The target is Gt4, from Proteus: MIARFSVLITTYKNDSPAYLDEAIKSIYFKQIIKPDEIILIADGPLNKELINIIEINKKNIPALKFFNLDENKGLAYALNYGIKKCSNELIFRMDSDDISLPLRFKKQLSFMQSNPDIDICGSYVNLIDPVTKVYLSTRKVPIHQNEIYRYAKKRSPMNHPSVVFRKSSITKNGNYPLFKKAQDYALWSKLLIVENIKFQNIPEVLVHMRGGNSLLTRRGLKHLSSEIKVILFQKKNWFFKYF

The starting design is a 94-residue minibinder: MSKEEEKEEKLKKKAEKIIEEARKKAKKKLKENKEEILKEVKKYSKTLRANIIVDGVYFEARYNPKTGEFEIGPDEYKVPTDEPPEIEVIPFED

Folding the sequences together gives this model.
Amino acid sequence: MIARFSVLITTYKNDSPAYLDEAIKSIYFKQIIKPDEIILIADGPLNKELINIIEINKKNIPALKFFNLDENKGLAYALNYGIKKCSNELIFRMDSDDISLPLRFKKQLSFMQSNPDIDICGSYVNLIDPVTKVYLSTRKVPIHQNEIYRYAKKRSPMNHPSVVFRKSSITKNGNYPLFKKAQDYALWSKLLIVENIKFQNIPEVLVHMRGGNSLLTRRGLKHLSSEIKVILFQKKNWFFKYF
Amino acid sequence: MSKEEEKEEKLKKKAEKIIEEARKKAKKKLKENKEEILKEVKKYSKTLRANIIVDGVYFEARYNPKTGEFEIGPDEYKVPTDEPPEIEVIPFED
Repeated sequence: MIARFSVLITTYKNDSPAYLDEAIKSIYFKQIIKPDEIILIADGPLNKELINIIEINKKNIPALKFFNLDENKGLAYALNYGIKKCSNELIFRMDSDDISLPLRFKKQLSFMQSNPDIDICGSYVNLIDPVTKVYLSTRKVPIHQNEIYRYAKKRSPMNHPSVVFRKSSITKNGNYPLFKKAQDYALWSKLLIVENIKFQNIPEVLVHMRGGNSLLTRRGLKHLSSEIKVILFQKKNWFFKYF
Repeated sequence: MSKEEEKEEKLKKKAEKIIEEARKKAKKKLKENKEEILKEVKKYSKTLRANIIVDGVYFEARYNPKTGEFEIGPDEYKVPTDEPPEIEVIPFED
């Protein structure tokens, strides 16, 4: 019997309808095993084209459940709202402009089932050109707990669009911190010092991330400021773990 | 043509060559091992679909009962690999 799992994906007014359509197809039709449900959260009002793509996919994918927030409240808020809507303990994260590779769910589900002590699992990702899909680079992350902890002191140790986590592990520890940027890094930083919360990455590429101009936006002043705040949180709270 | 456009064009042509070579290998594997692959696919896939992975390139294949052959769709995903070439056939579970 295949375990049931949920996929959590968010979108907002500036997302590409074509990329969102491809992202949704990659987590359902292109997957070797299909999710029990897909929770799609719109972080505020969407334009006509995005709504149309969502309605078409809802018609073709019975597992797709759409929730539209009245206003844009930020990614962390939208993710926390979506976690509450997920019916299953295993929650796979997905970005609205990325592509999940066909073996992603089979490999990560098998891993989480074989490793009940692991709470959060990610993978390597490829960076691809957003239009041509030409391979640009591979973003590797450390595999095991101690390496992940050490890496997190300097940079986010998980590729957020590749993550699966246990719902109970996240909700018991306060969900995503409400950072405007780097909310995933903030979450990992918070969880890495919680007793019995364990991380591991699979050393395989399971997601293709669209690159290009979005990389410049990710490294802007607001993102850097949020990363600094995460590092300051670490310095305040991590001292006690290693004392 | 700009330097950036020339670099992107070279990468595109290299990728197209790798994908074309992988597609030829995938077609050959599906043809030569048809009965064994079909037997395995039928265990998991009511739609008679599988992913075939060749040299880090993912293709979707579907068995067509009318022709008696596997057909490879137009979509592909490429993941560079440092490992020796290998071919995997992974049935869909549907």

The site on Gt4 centres on a nonpolar patch formed by Ile32, Pro102 and Leu103, bordered by the positive charges of Lys30, Lys34 and Lys106. The binder covers it with strands and loops, while its first helix reaches the target loop carrying Val134 and Tyr135. All structures and outcomes here are computed, and none has been measured.

The first variant swaps binder Glu93 to Ala. This loop glutamate forms a salt bridge with target Lys106, rests against Ile33 and shares a backbone hydrogen bond with Ile32. The swap gives a predicted loss of affinity. The variant cannot be placed reliably on Gt4, but alanine is probably too short to replace the side-chain contacts.

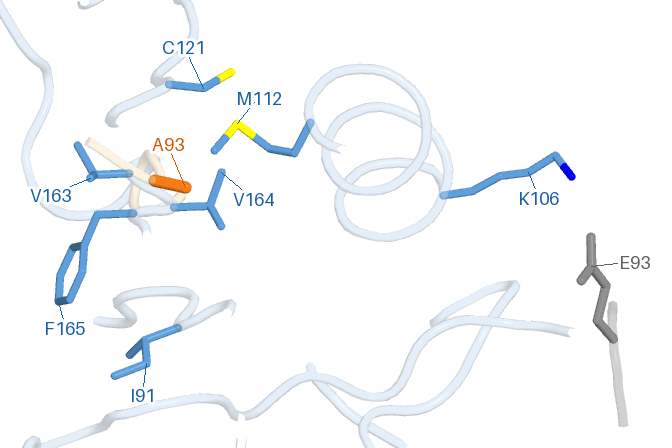
Binder Glu93 to Ala is overlaid on the parent pose, with the old side chain gray, the new one orange and target residues, including Ile91, Lys106 and Met112, blue. The close-ups each come from a single predicted structure, whose polar contacts are dashed; the description keeps to bonds found in a majority of the models.

Swapping binder Ile90 to Leu alters a fourth-strand residue that lies against target Ile32, Leu103 and Lys106. Compared with the parent sequence, the best design so far, it is predicted to be worse. No dependable pose emerges. Since the two side chains are equal in size, the position of the branch may matter.

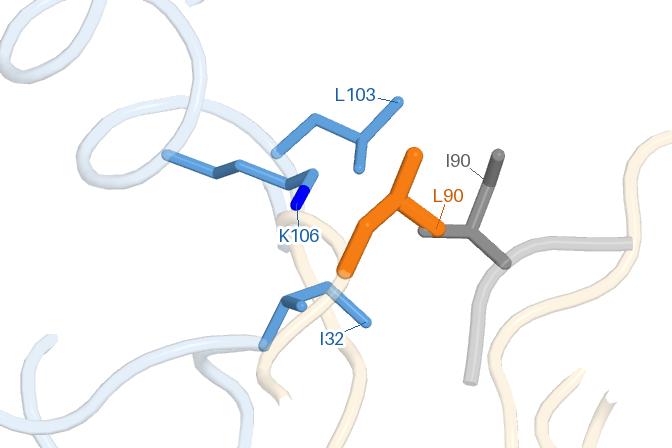
Binder Ile90 to Leu is overlaid on the parent pose beside target Ile32, Leu103 and Lys106.

Binder Phe92 to Trp enlarges a loop ring that covers target Lys30, Gln31 and Ile32. As a result, predicted affinity falls. The binding geometry is uncertain, though the indole may be too bulky for this stretch of Gt4.

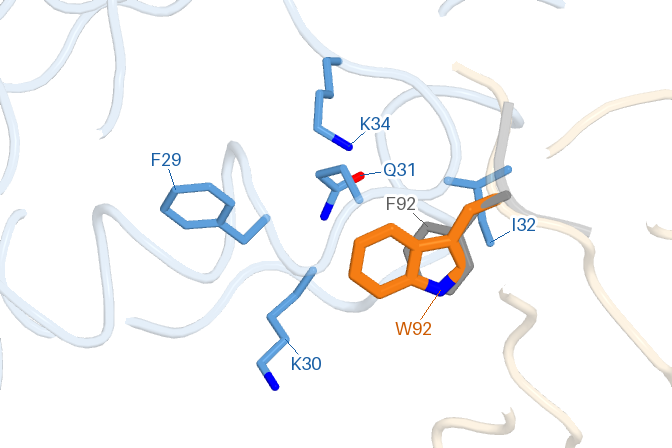
Binder Phe92 to Trp is overlaid on the parent pose near target Lys30, Gln31 and Ile32.

Binder Val79 to Glu puts a charge on a loop residue that touches target Val205. This binder is expected to be looser than the parent sequence. Its contacts are unresolved, but a carboxylate would plausibly pay to shed water beside a nonpolar partner.

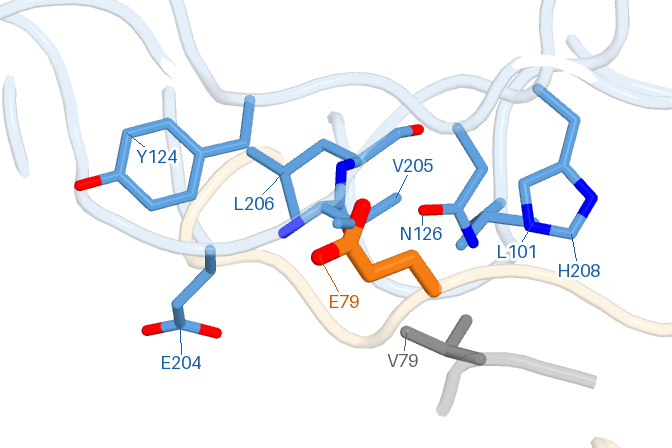
Binder Val79 to Glu is overlaid on the parent pose near target Leu101, Glu204 and Val205.

Binder Ala15 to Gln lengthens a first-helix residue that has no lasting contact with Gt4. The variant shows a predicted gain in affinity and becomes the parent sequence. Glutamine lies against target Tyr135 and hydrogen-bonds to its backbone, so its reach and polar tip probably help fasten the helix to that loop.

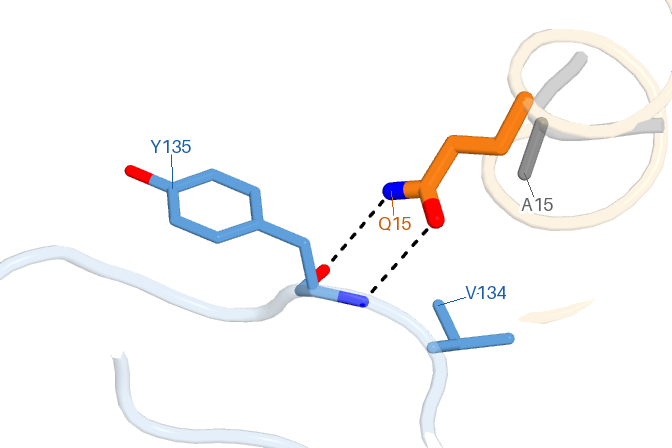
Binder Ala15 to Gln is shown with target Val134 and Tyr135.

Binder Asn51 to Leu replaces a first-strand amide that sits on target Ile32 and Pro102. Against the parent sequence it is predicted to be far better, and the swap is carried forward. Leucine keeps both partners and adds target Leu103. The likely reason is that a hydrocarbon surface now covers the nonpolar patch, where an amide finds little to hydrogen-bond with.

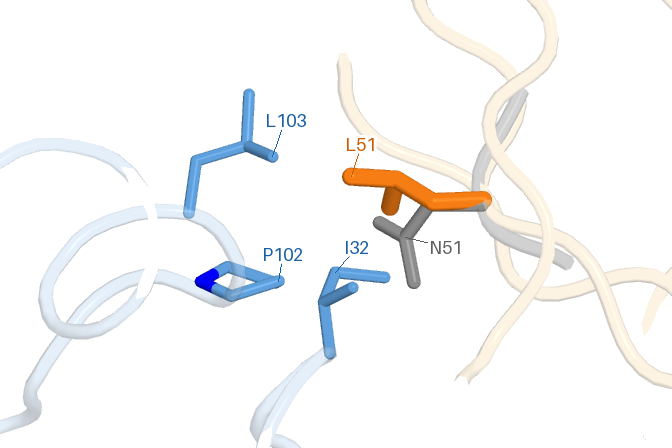
Binder Asn51 to Leu is shown with target Ile32, Pro102 and Leu103.

Binder Gln15 to Lys exchanges the amide that bonds to the backbone of target Tyr135 for a charged amine. Predicted affinity drops as a result, and Gln15 stays. Lysine only grazes target Val134 and Tyr135 and lacks the hydrogen bond, suggesting that length alone is insufficient.

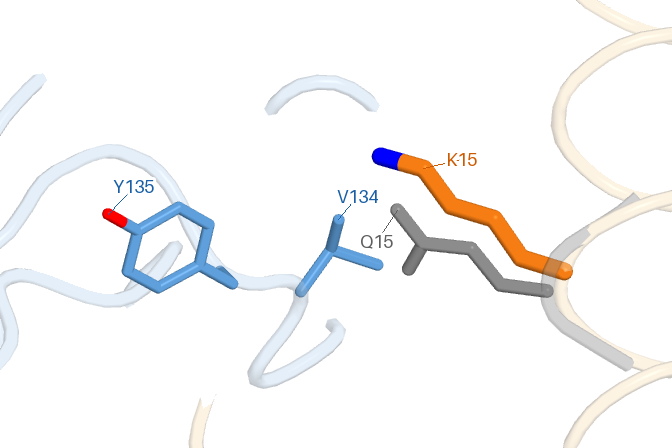
Binder Gln15 to Lys appears with target Val134 and Tyr135, the parent overlaid on the new pose.

The next variant combines binder Glu4 to Lys with Lys78 to Tyr. Glu4, in the first helix, has no steady partner, while Lys78 brushes target His208 from a loop. The binder is predicted to be far tighter than the parent sequence, and both swaps are kept. Lys4 makes no stable contact, Tyr78 lightly touches target Asn126, Tyr135 and His208, and the starting design's salt bridge between binder Glu60 and target Lys30 reappears. These modest changes do not readily explain so large a gain, and neither swap can be credited alone.

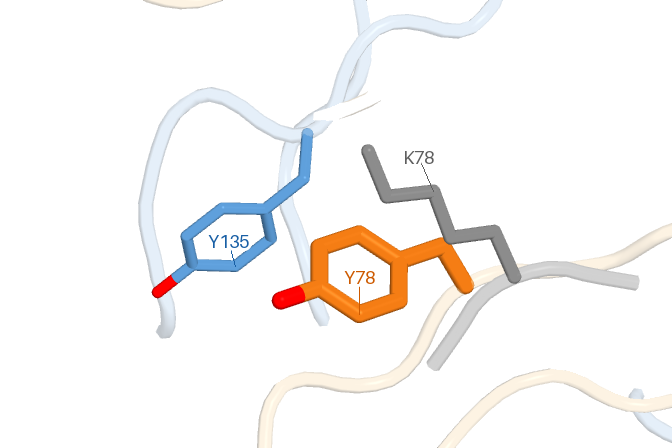
Binder Lys78 to Tyr is shown with target Tyr135.

Binder Glu9 to Lys is paired with Glu93 to Met. The former has no regular contact, whereas the latter engages target Ile32, Ile33 and Lys106. The variant gives predicted parity and is not adopted. Met93 loses the salt bridge but keeps the backbone hydrogen bond and meets target Ile2, Ile32 and Ile33, while binder Gln15 slips off target Val134. Nonpolar packing may make up for the missing charge pair.

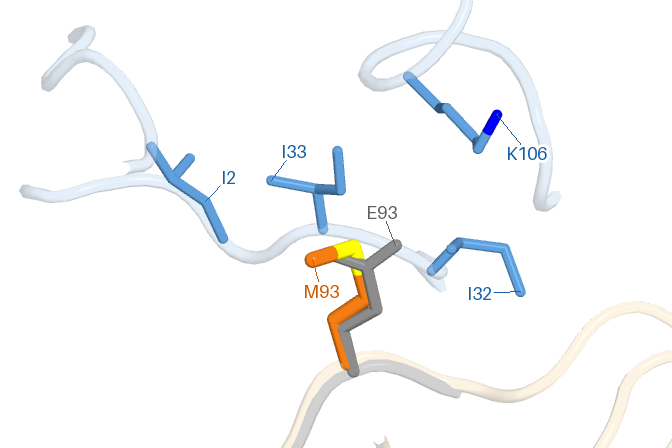
Binder Glu93 to Met is shown with target Ile2, Ile32, Ile33 and Lys106.

Binder Gln15 to Asn and Lys29 to Leu both alter the first helix. Gln15 contacts target Val134 and Tyr135, and Lys29 has no consistent partner. Relative to the parent sequence, the pair is computed to be worse. Asn15 retains the backbone hydrogen bond and the contact with target Val134 but no longer lies against Tyr135. Its shorter reach may be responsible, although the second swap could contribute.

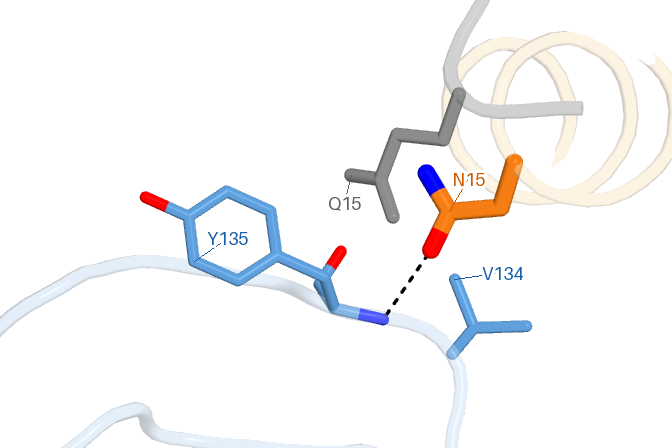
Binder Gln15 to Asn is shown with target Val134 and Tyr135.

Binder Phe92 to Trp now comes with Asp94 to Met. Phe92 covers target Lys30, Gln31 and Ile32, and the terminal aspartate skims target Lys34. With these swaps, predicted affinity is reduced. Trp92 keeps its neighbours and adds a hydrogen bond to the backbone of target Gln31, and Met94 remains peripheral, but binder Ile90 loses target Ile32. The larger ring may disturb adjacent packing by more than the new bond repays.

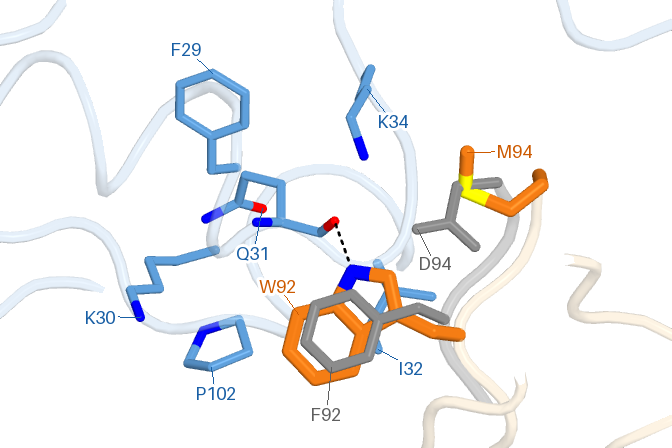
Binder Phe92 to Trp and Asp94 to Met are shown with target Lys30, Gln31, Ile32 and Lys34.

Binder Leu51 to Tyr and Asp94 to Phe change, respectively, the residue over target Ile32, Pro102 and Leu103 and the one beside target Lys34. Binding is expected to be on par with the parent sequence, which is retained. Tyr51 trades target Leu103 for Lys30, bonding to its backbone, and Phe94 settles against target Ile32 and Lys34. Meanwhile binder Ile90 and Phe92 lose target Ile32 and Lys30, respectively, so gains and losses may cancel.

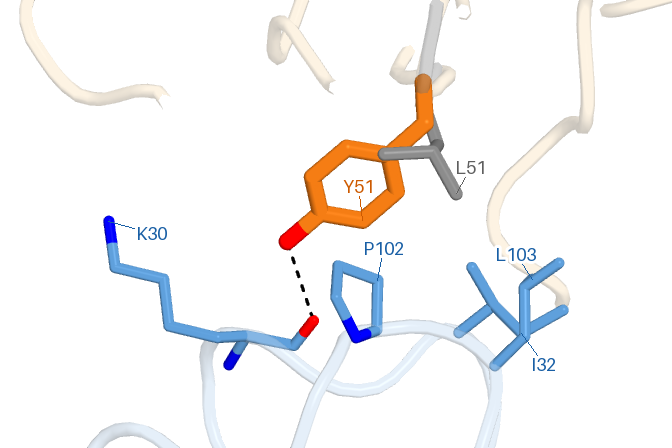
Binder Leu51 to Tyr is shown with target Lys30, Ile32, Pro102 and Leu103.

Binder Glu9 to Asp shortens a helix side chain with no persistent target contact. The outcome is predicted parity, and the parent sequence stands. Aspartate likewise finds no partner, and keeping the charge presumably leaves Gt4 facing much the same surface.

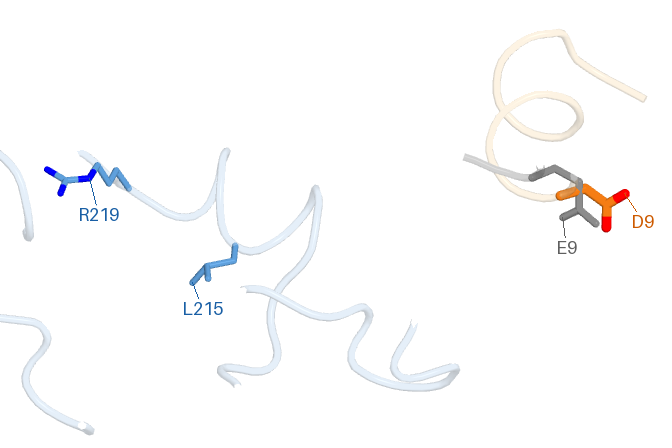
Binder Glu9 to Asp is shown with target Leu215 and Arg219.

Binder Pro91 to Ala accompanies Glu93 to Tyr. The fourth-strand proline just reaches target Ile32, while the glutamate holds target Ile32, Ile33 and Lys106. Against the parent sequence, the prediction is far worse. No reliable pose is available. Removing proline's rigidity, replacing a flexible acid with a bulky ring, or both, could unsettle the segment that pairs with the target backbone.

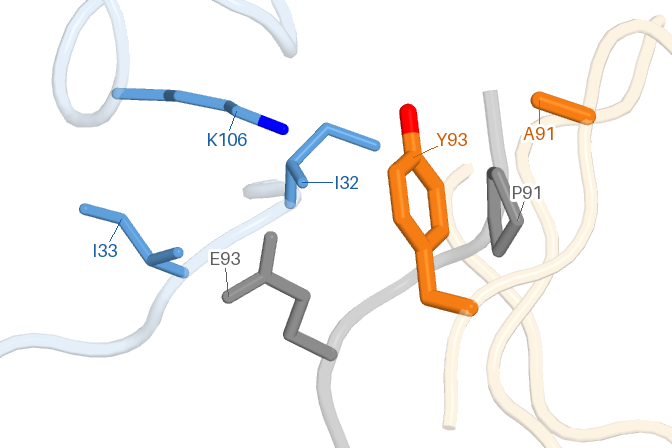
Binder Pro91 to Ala and Glu93 to Tyr are overlaid on the parent pose near target Ile32, Ile33 and Lys106.

Binder Tyr78 to Gln is combined with Ile90 to Leu. The tyrosine grazes target Asn126, Tyr135 and His208, and the isoleucine rests on target Ile32 and Leu103. As a result of the pair, predicted affinity declines. Gln78 no longer reaches target Tyr135, Leu90 only brushes target Ile32 and Lys106, and binder Gln15 loses target Val134. Poorer packing at position 90 would agree with the earlier single swap, though both changes may count.

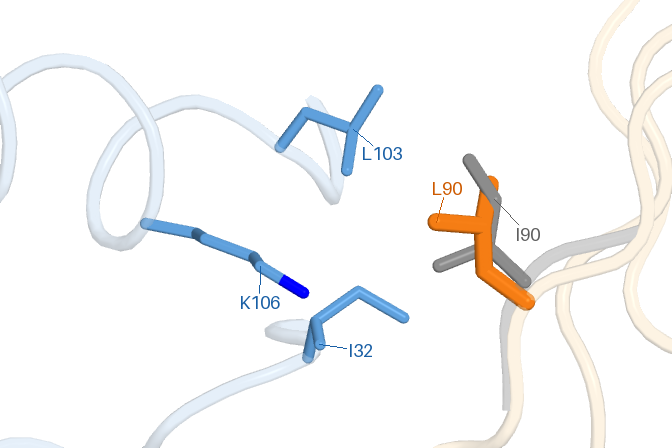
Binder Ile90 to Leu is shown with target Ile32, Leu103 and Lys106.

Binder Lys12 to Tyr and Pro80 to Met alter a helix residue lying on target Val134 and a loop residue lying on target Tyr135. This binder is modelled as looser than the parent sequence. Tyr12 keeps target Val134 and adds Thr132, and binder Glu5 and Tyr58 gain contacts, but Met80 has no steady partner. Losing the compact proline against the aromatic ring may outweigh those additions, although neither swap is tested alone.

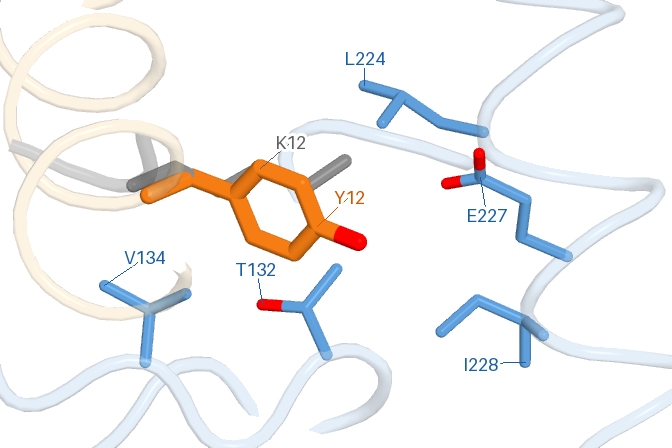
Binder Lys12 to Tyr appears near target Thr132 and Val134, the parent overlaid on the new pose.

The best design carries Glu4 to Lys, Ala15 to Gln, Asn51 to Leu and Lys78 to Tyr. It has a confidently modelled interface and is predicted to bind far better than the start.

Its sequence is: MSKKEEKEEKLKKKQEKIIEEARKKAKKKLKENKEEILKEVKKYSKTLRALIIVDGVYFEARYNPKTGEFEIGPDEYYVPTDEPPEIEVIPFED

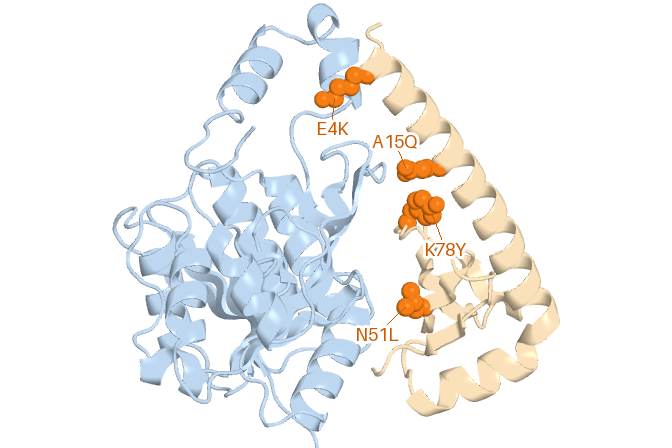
The final complex shows Gt4 in pale blue and the binder in pale orange, with side chains that differ from the start as orange spheres.

The predictions favor a binder that covers target Ile32, Pro102 and Leu103 with closely fitting nonpolar side chains: leucine at binder position 51, isoleucine at 90 and phenylalanine at 92, flanked by Tyr58 and Tyr77. Beside target Tyr135 they favor binder Gln15, which both packs and hydrogen-bonds, along with retention of Pro80. Binder Tyr78 and Lys4 are supported only as a pair.

At the rim, binder Glu60 and Asp75 meet target Lys30, and binder Glu93 meets target Lys106, although methionine may also serve at 93. The swaps to avoid in the binder are glutamate at 79, leucine at 90, tryptophan at 92, alanine at 93, lysine and probably asparagine at 15, and especially alanine at 91 together with tyrosine at 93.